User: A tryptophan sits on a strand in the site I'm studying, on a putative 3-methyladenine DNA glycosylase from the Cyanobacteriota/Melainabacteria group. How does my nanobody meet it?

Target: MPRSGPPVSKKALKPLPKGFFKQDTLAVARQLLGQWLVVPNADQGQPGIFEIVETEAYTQDDPSCHAFNGPKGRGAFLYESPGLAYVYLIYGMYHCLNVVTEPHGRGGAVLFRALAPVWYPGLAVDALTPKTAPAVLRTHGPGRLCKALGITKAGHHGIDLTSSKAPMFLAQSSAGSVPDGQIVVATRIGISKAQDWPWRFYVRQNPWVSVP

Starting binder: EVQLVESGGGLVQAGGSLRLFCAASGFTFSDYDMAWLRQAPGKRREWVAYIFHNGLALYADSVRDRFTISRDNAKNTVSLQMNSLKPEDTAIYFCAAKSASRRGPIISRAAYTHWGQGTQVTVSS

Folding the sequences together gives this model.
């Protein structure tokens, strides 16, 4: 068997840099659309790759944000280093994944609401819809994506989403951020305050978006 | 004129190796992701391996430990080293190109805009 060594493969799943997450939270929420969330060891060392297709912005001046009353309680984490995962359990049954934004000392986060599969080892994604997808690809909703990818507070809260050594990270996609003309701006879902603020962003006509 | 030209196909005994090559011209190669797909007699064309414009390589489960895709952006080529060949690897192998800016699943055949004519690989038992 001639396994004298395959050619050296040049690869780069390049993490989004920490500087990307130091921007204004609304800018991060928009510019994350079209970028990738990567699970580096989805199956036998091959990565799972998902496109971010729906986000929501939350800032310290927002009465719906955990950081609203300053760096207290669980909201204190949102004032920490940008690029860290903020994961919490809601209703005792659903995890939500966020990335911390803005410089240390300013409270902000972007919630991931939906992902669309780009590649997952061993599974064909070409013919899939959210309704027909296997469990690991049912990423059309904030609780759903956490369940599909095994994201929990214990396993993922506080991980560095800008590190390729983390169990998941945010990466620069081949196509980059979705152009502004392809972004739908909408109100946020499942909040009781600031309900008319247009701080939910999603990719136009993408079937993996949780609520179009 | 856009061209993808495959070479390196042929007849090989089971357990043997072949190296396929695809030469690209008529487009900016470094702006494209490249793939190998194959079509066995009486079967649908299936994805085999994919290489992003920056060199990241991904493989179908059936080949991931036996095949290696690589690209040379200076020479505008993509290659597929196929080791430990089995009779079920018998197929016409196609080189295909997808713009790196095009979104969606990488195995979607509709996303590939440039295709080669194919090269036959036959693995005898």
């Amino acid at each position: 068997m001639p396994r004298s060594g395959p050619p050296v493969s040049k690869k780069a799943l390049k993490p989004l840099p920490k500087g990307f997450f130091k921007q204004d939270t609304l800018a991060v929420a928009r510019q994350l659309l079209g970028q990738w969330l990567v699970v580096p060891n989805a199956d036998q060392g091959q990565p799972g790759i998902f496109e971010i297709v729906e986000t929501e912005a939350y800032t310290q001046d927002d009465p719906s944000c955990h950081a609203f009353n300053g760096p207290k309680g669980r909201g204190a984490f949102l004032y920490e280093s940008p690029g860290l995962a903020y994961v919490y359990l809601i209703y005792g049954m659903y995890h939500c994944l966020n990335v911390v934004t803005e410089p240390h000392g300013r409270g902000g986060a972007v919630l991931f609401r939906a992902l669309a599969p780009v590649w997952y080892p061993g599974l064909a994604v070409d013919a899939l819809t959210p309704k027909t997808a296997p469990a690991v690809l049912r990423t059309h909703g904030p609780g759903r994506l956490c369940k599909a990818l095994g994201i929990t507070k214990a396993g993922h809260h506080g991980i560095d989403l800008t590190s390729s050594k983390a169990p998941m990270f945010l990466a620069q996609s081949s196509a980059g951020s979705v152009p502004d003309g392809q972004i739908v701006v909408a109100t946020r879902i499942g909040i009781s305050k600031a309900q008319d603020w247009p701080w939910r962003f999603y990719v136009r006509q993408n079937p993996w978006v949780s609520v179009p | 004129e856009v061209q993808l030209v495959e070479s390196g196909g042929g007849l090989v005994q089971a357990g043997g190796s072949l190296r396929l090559f695809c030469a690209a011209s008529g487009f900016t190669f470094s702006d494209y992701d490249m793939a190998w797909l194959r079509q066995a007699p009486g079967k649908r064309r299936e994805w085999v391996a994919y290489i992003f414009h920056n060199g990241l390589a991904l493989y179908a489960d059936s080949v991931r430990d036996r095949f290696t895709i690589s690209r040379d952006n200076a020479k505008n080529t993509v290659s597929l080293q196929m080791n430990s060949l089995k009779p079920e690897d018998t197929a016409i192998y196609f080189c295909a190109a997808k713009s790196a800016s095009r979104r969606g699943p990488i195995i979607s055949r509709a996303a590939y805009t440039h295709w080669g004519q194919g090269t036959q690989v036959t693995v005898s038992s």

Model: Every structure and binding effect here is computed, not measured. Numbering runs sequentially along each chain, without an antibody scheme. That tryptophan, target Trp119, lies against binder Trp47, Leu58, Ile106 and Ile107. In the binder's CDR2 loop, Phe52 meets target Trp36, while in CDR3, Arg103 and Arg109 form salt bridges with target Glu51 and Asp126, respectively. Each round builds on the incumbent, the best design so far.

User: Does A100G with R103N leave binding unchanged?

Model: No, predicted binding drops sharply. Binder Ala100 only grazes the target, but Arg103 pairs with target Glu51 and hydrogen-bonds to the backbone of Gly34, Gly176 and Ser177. Short, neutral asparagine probably cannot replace that network, though the variant has no reliable pose to inspect. The starting design stays.

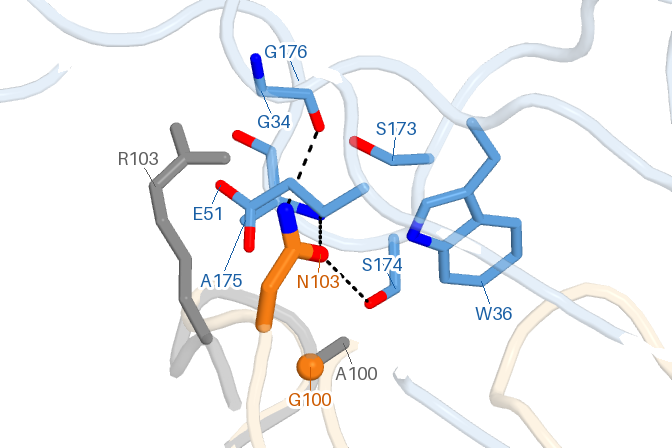
R103N and A100G near target Gly34, Glu51 and Ala175, with old side chains gray, new ones orange and target residues blue. Only one of the repeated predictions is pictured each time, with dashes for its possible hydrogen bonds; some don't hold up in repeat predictions, and the text doesn't count them.

User: Would S101Y with R103N hurt the binder's grip?

Model: Yes, it is expected to weaken binding greatly. Binder Ser101, which brushes target Ala175, becomes bulky, and the arginine's charge disappears again. No dependable pose emerges. R103N is the common suspect, although neither round isolates it.

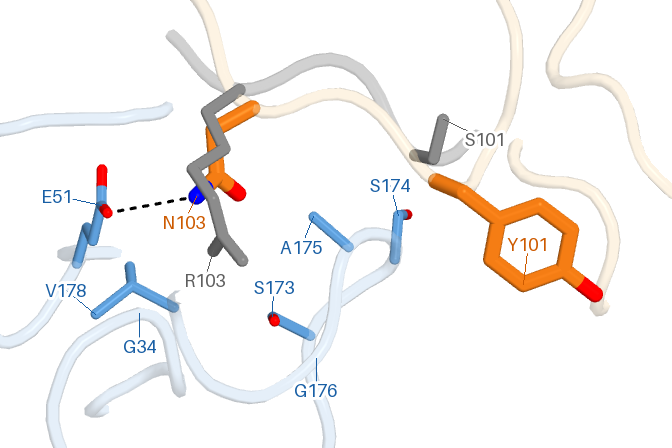
R103N and S101Y beside target Glu51, Ala175 and Val178.

User: True or false: D33S with S101R makes a weaker binder.

Model: True, far weaker in the prediction. Binder position 33, in CDR1, loses a faint contact with target Ser174, while Arg101 skims target Ala175 as serine does. Binder Ala100 even gains a backbone hydrogen bond to that Ser174, so the contacts don't explain the drop.

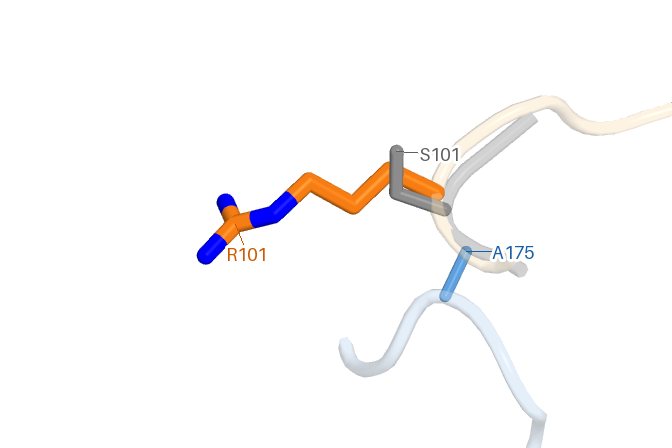
S101R next to target Ala175.

User: Is G55E with G104Y something I'd regret ordering?

Model: Probably; modelled binding gets much worse, with no trustworthy pose. Binder Gly55 lies lightly against target Ser9 through Lys11, and binder Gly104 against target Glu51 and Val118. These glycines may permit turns or close approaches that larger residues obstruct.

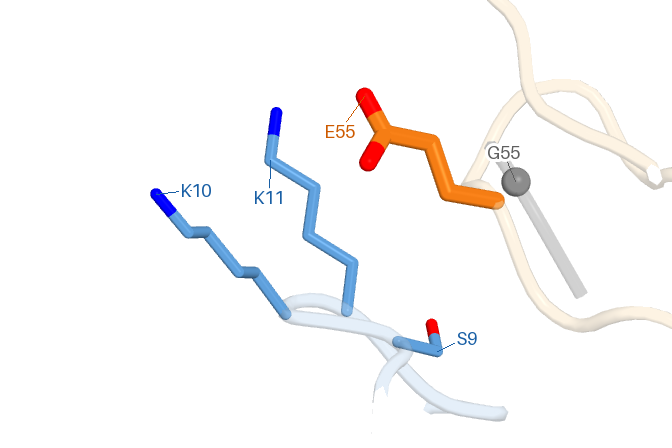
G55E near target Ser9, Lys10 and Lys11.

User: Does D33L with R103H leave binding as it is?

Model: No, computed binding goes down. Binder His103 still rests against target Ala175 and Val178 and bonds to the Gly176 backbone, but the Glu51 salt bridge and the bonds to Gly34 and Ser177 vanish. Binder Leu33 makes no lasting contact. New backbone hydrogen bonds from binder Ala100 and Gly104 apparently cannot compensate.

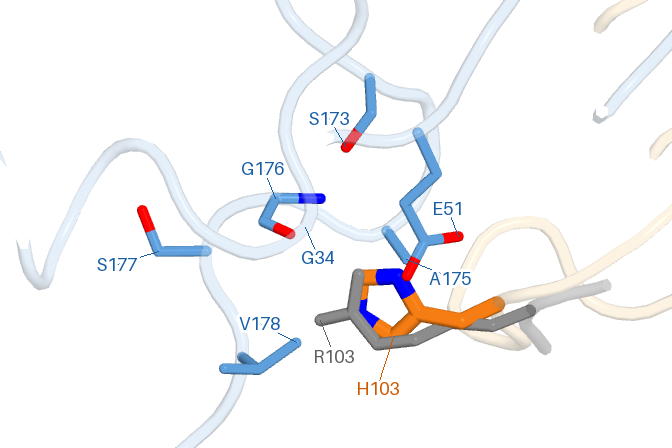
R103H among target Gly34, Glu51, Ala175 and Gly176.

User: Would A57H with R109Y loosen the hold on the target?

Model: Yes, the predicted hold is much weaker. Binder His57 gains contact with target Val8, but binder Tyr109 only grazes target Asp126, where arginine forms a salt bridge. Losing that charge pair plausibly outweighs the gain.

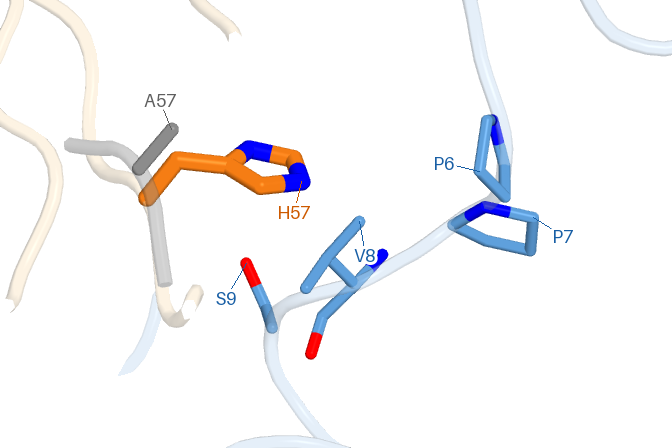
A57H beside target Pro7, Val8 and Ser9.

User: True or false: F52M with I107E weakens binding.

Model: True, modelled binding falls steeply, and the pose shifts. Binder Met52 keeps phenylalanine's contact with target Trp36. Binder Glu107 adds a hydrogen bond to the target's Val125 backbone, but brings negative charge beside Asp126 and the nonpolar face of Trp119. Repulsion and the cost of burying a charge may both contribute.

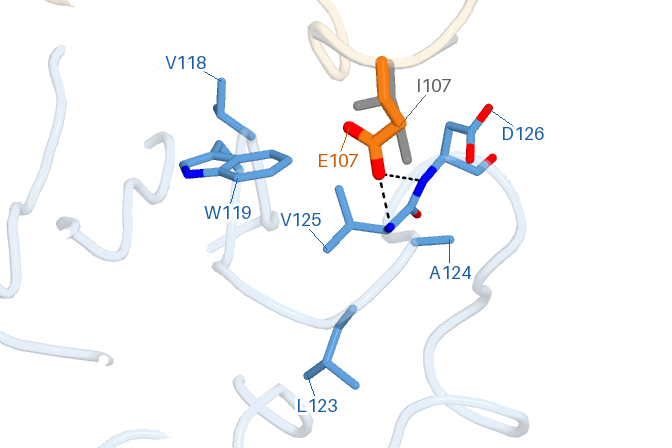
I107E against target Trp119, Val125 and Asp126.

User: Would I regret ordering D33Q with S108R?

Model: Probably; expected binding is far worse. In the incumbent, binder Asp33 and Ser108 only just reach target Ser174 and Asp126, respectively. Arginine near an aspartate sounds attractive, but the variant cannot be placed with confidence, leaving the cause unclear.

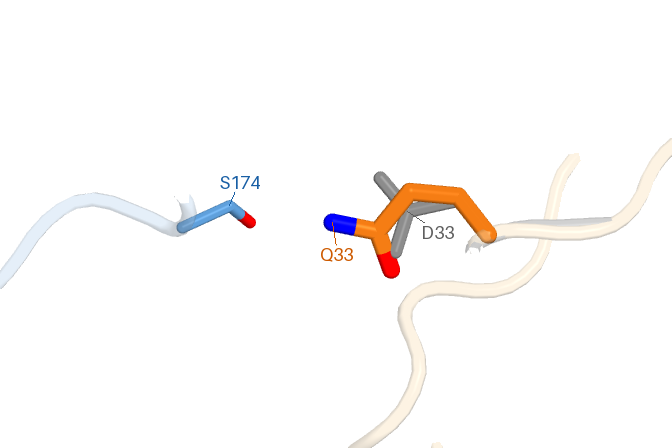
D33Q near target Ser174, with the variant laid onto the incumbent's pose.

User: Does L56V with I107L leave binding unchanged?

Model: No, predicted binding goes up. Binder Val56 keeps target Lys11 and Leu13 and adds Ala12. Binder Leu107 holds target Trp119 but loses isoleucine's packing along Ala124 through Asp126. Both substitutions reshape a nonpolar side chain, perhaps improving fit, and both enter the new incumbent.

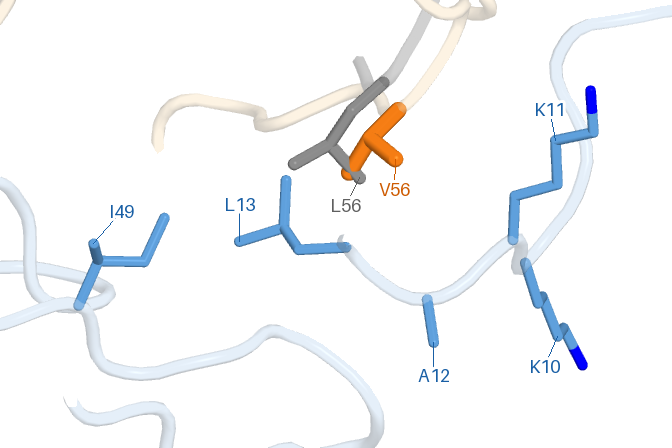
L56V against target Lys11, Ala12 and Leu13.

User: Would P105L with S108T hurt the grip?

Model: No, it is predicted to improve it. Binder Pro105 touches target Val125 and Asp126, whereas leucine extends along Asp126, Ala127 and Leu128. Binder Thr108 turns a glancing contact into a hydrogen bond with the target's Asp126 backbone, and binder Leu107 picks up target Ala124 and Val125. Fuller coverage of this loop likely helps, and both substitutions carry forward.

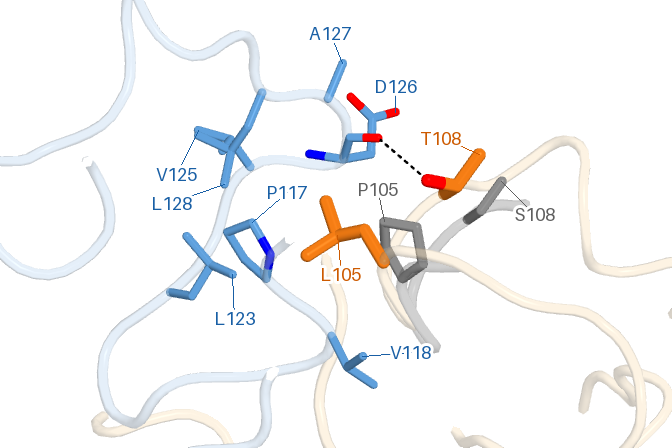
P105L and S108T along target Asp126, Ala127 and Leu128.

User: True or false: G55N with L105E makes a weaker binder.

Model: True, it is computed to be much weaker, with no reliable pose. Binder Gly55 has no stable contact to lose, but glutamate at 105 would replace leucine's packing with a negative charge near target Asp126, a likely mismatch. The incumbent stays.

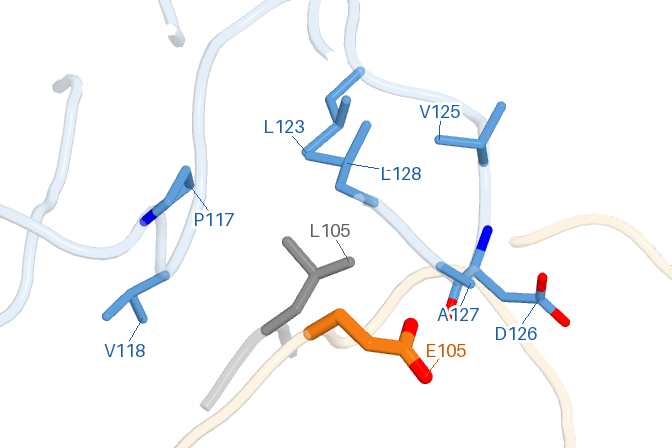
L105E near target Asp126 and Leu128, with the variant overlaid on the incumbent's pose.

User: Is R103W with T108Y an order I'd regret?

Model: Probably; predicted binding is far poorer, and no convincing pose appears. Tryptophan cannot reproduce binder Arg103's salt bridge to target Glu51, and tyrosine may be too long to keep binder Thr108's bond to the target backbone.

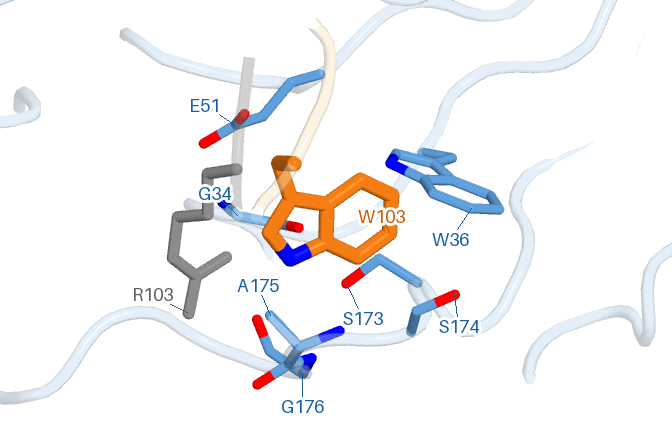
R103W near target Trp36 and Glu51, with the variant placed on the incumbent's pose.

User: Does G55E with G104H leave binding where it is?

Model: No, modelled binding drops a long way. Binder Glu55 merely brushes target Lys11, with no salt bridge. Binder His104 grazes target Val118, losing glycine's light touch on Glu51 and Pro117, and binder Leu105 lets go of target Ala127. Again, one or both glycines may be needed for loop shape.

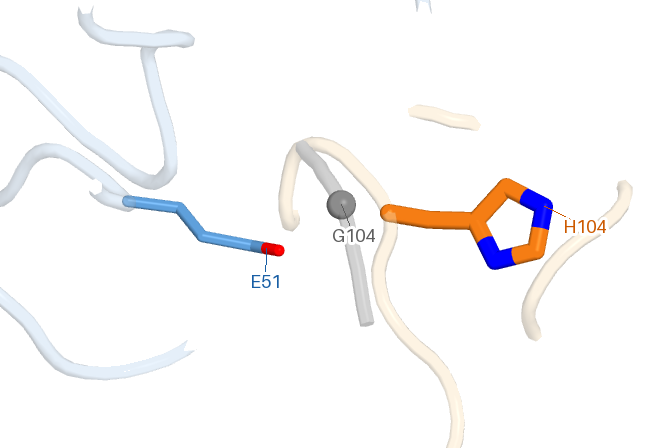
G104H beside target Glu51.

User: Would V56G with Y59W weaken the grip?

Model: Yes, severely, according to the prediction. Binder Trp59 keeps the backbone hydrogen bond to target Gln46 and adds packing there, but binder Gly56 gives up valine's fit against target Ala12 and Leu13. CDR3 also sheds contacts with target Val125 and Asp126. The lost packing probably dominates.

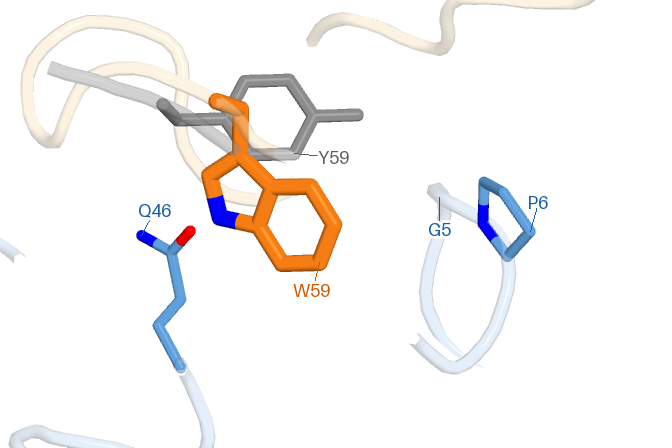
Y59W near target Gly5, Pro6 and Gln46.

User: True or false: N54Q with S101T weakens the binder.

Model: False, it becomes a stronger binder in the prediction. Binder Thr101 settles against target Ala175, which serine only skims, plausibly through its extra methyl group. Binder Gln54 stays peripheral, brushing target Leu13 as well as Lys11. Neither earns sole credit, and both join the incumbent.

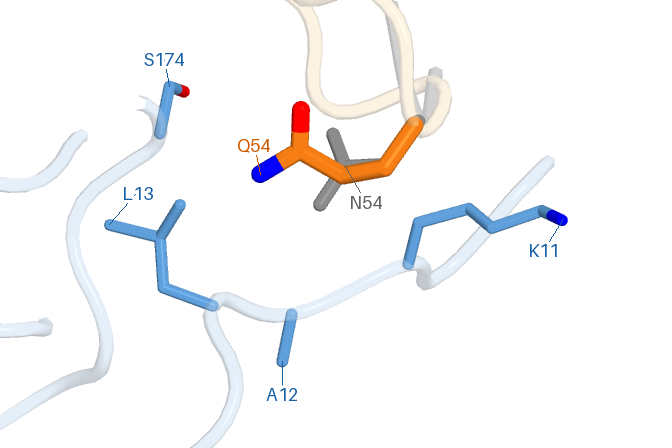
N54Q near target Lys11, Leu13 and Ser174.

User: Would I regret V56G with T101H?

Model: Probably; computed binding gets much worse. Neither new residue keeps a stable contact, so their packing on target Lys11 through Leu13 and Ala175 disappears. The pose shifts, binder His53 loses its hydrogen bond to target Ser174, and binder Leu105 leaves target Asp126 and Leu128. The small branched side chains may help seat both loops.

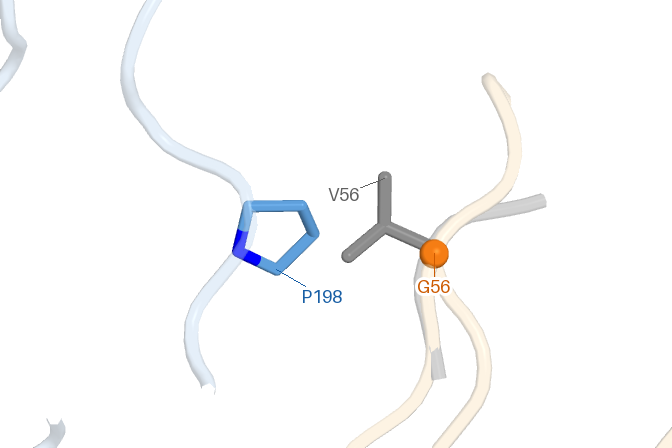
V56G with target Pro198, showing the old binder laid onto the new pose.

User: Does H53I with L105W leave binding unchanged?

Model: Yes, predicted binding is about the same. Binder Trp105 spreads onto nonpolar target residues including Pro117, Trp119 and Leu123, and bonds to the Val125 backbone. Binder Ile53 loses the hydrogen bond to target Ser174 while binder Gln54 gains one, and binder Leu107 releases target Val125 and Asp126. Gains and losses seem to cancel, so the incumbent stays.

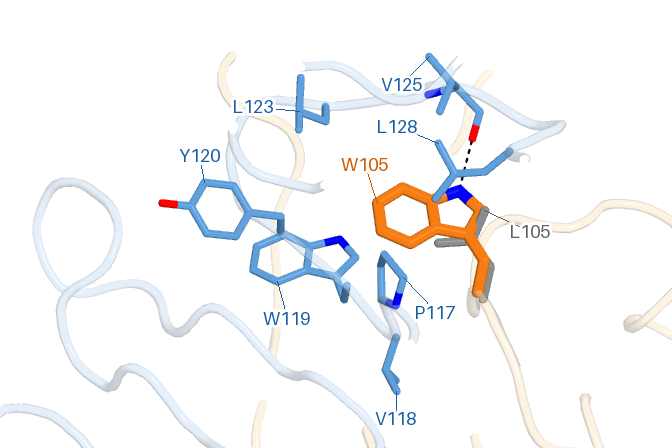
L105W among target Pro117, Trp119, Leu123 and Val125.

User: Which design comes out best overall?

Model: The one carrying N54Q, L56V, S101T, P105L, I107L and S108T. It is predicted to bind far better than the start, with a confidently modelled interface.

Final binder: EVQLVESGGGLVQAGGSLRLFCAASGFTFSDYDMAWLRQAPGKRREWVAYIFHQGVALYADSVRDRFTISRDNAKNTVSLQMNSLKPEDTAIYFCAAKSATRRGLILTRAAYTHWGQGTQVTVSS

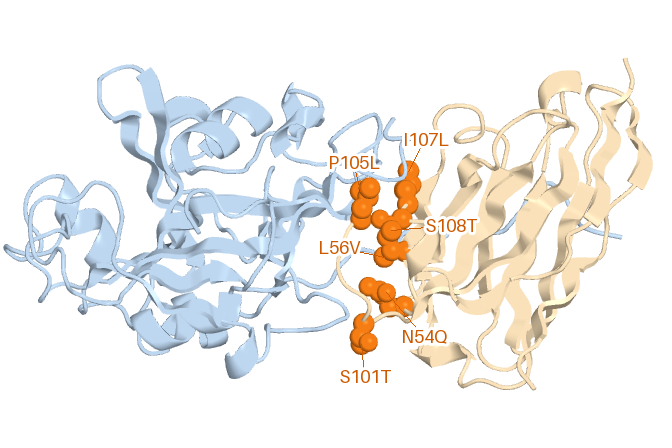
The final complex, with the target pale blue, the binder pale orange and side chains that differ from the start as orange spheres.

User: What does this target want from a binder?

Model: The predictions favor arginine at binder 103, reaching target Glu51 and the nearby backbone, and at binder 109, pairing with target Asp126. They favor nonpolar cover for target Trp119 from binder Trp47, Leu58, Ile106 and Leu107, with Ile106 also bonding backbone to backbone with target Val118. Binder 105 suits leucine, or apparently tryptophan, along the adjoining target loop. Compact branched residues suit the flanks: binder Val56 against target Lys11 through Leu13, and binder Thr101 against target Ala175. Threonine is also retained at binder 108, though its hydrogen bond is not evident in the final model.

The predictions disfavor acidic residues at binder 105 or 107, replacing Arg103 or Arg109, bulk at 101 or 108, glycine at 56, and larger residues in place of Gly55 and Gly104. Because the substitutions come in pairs, each single-position preference remains an inference.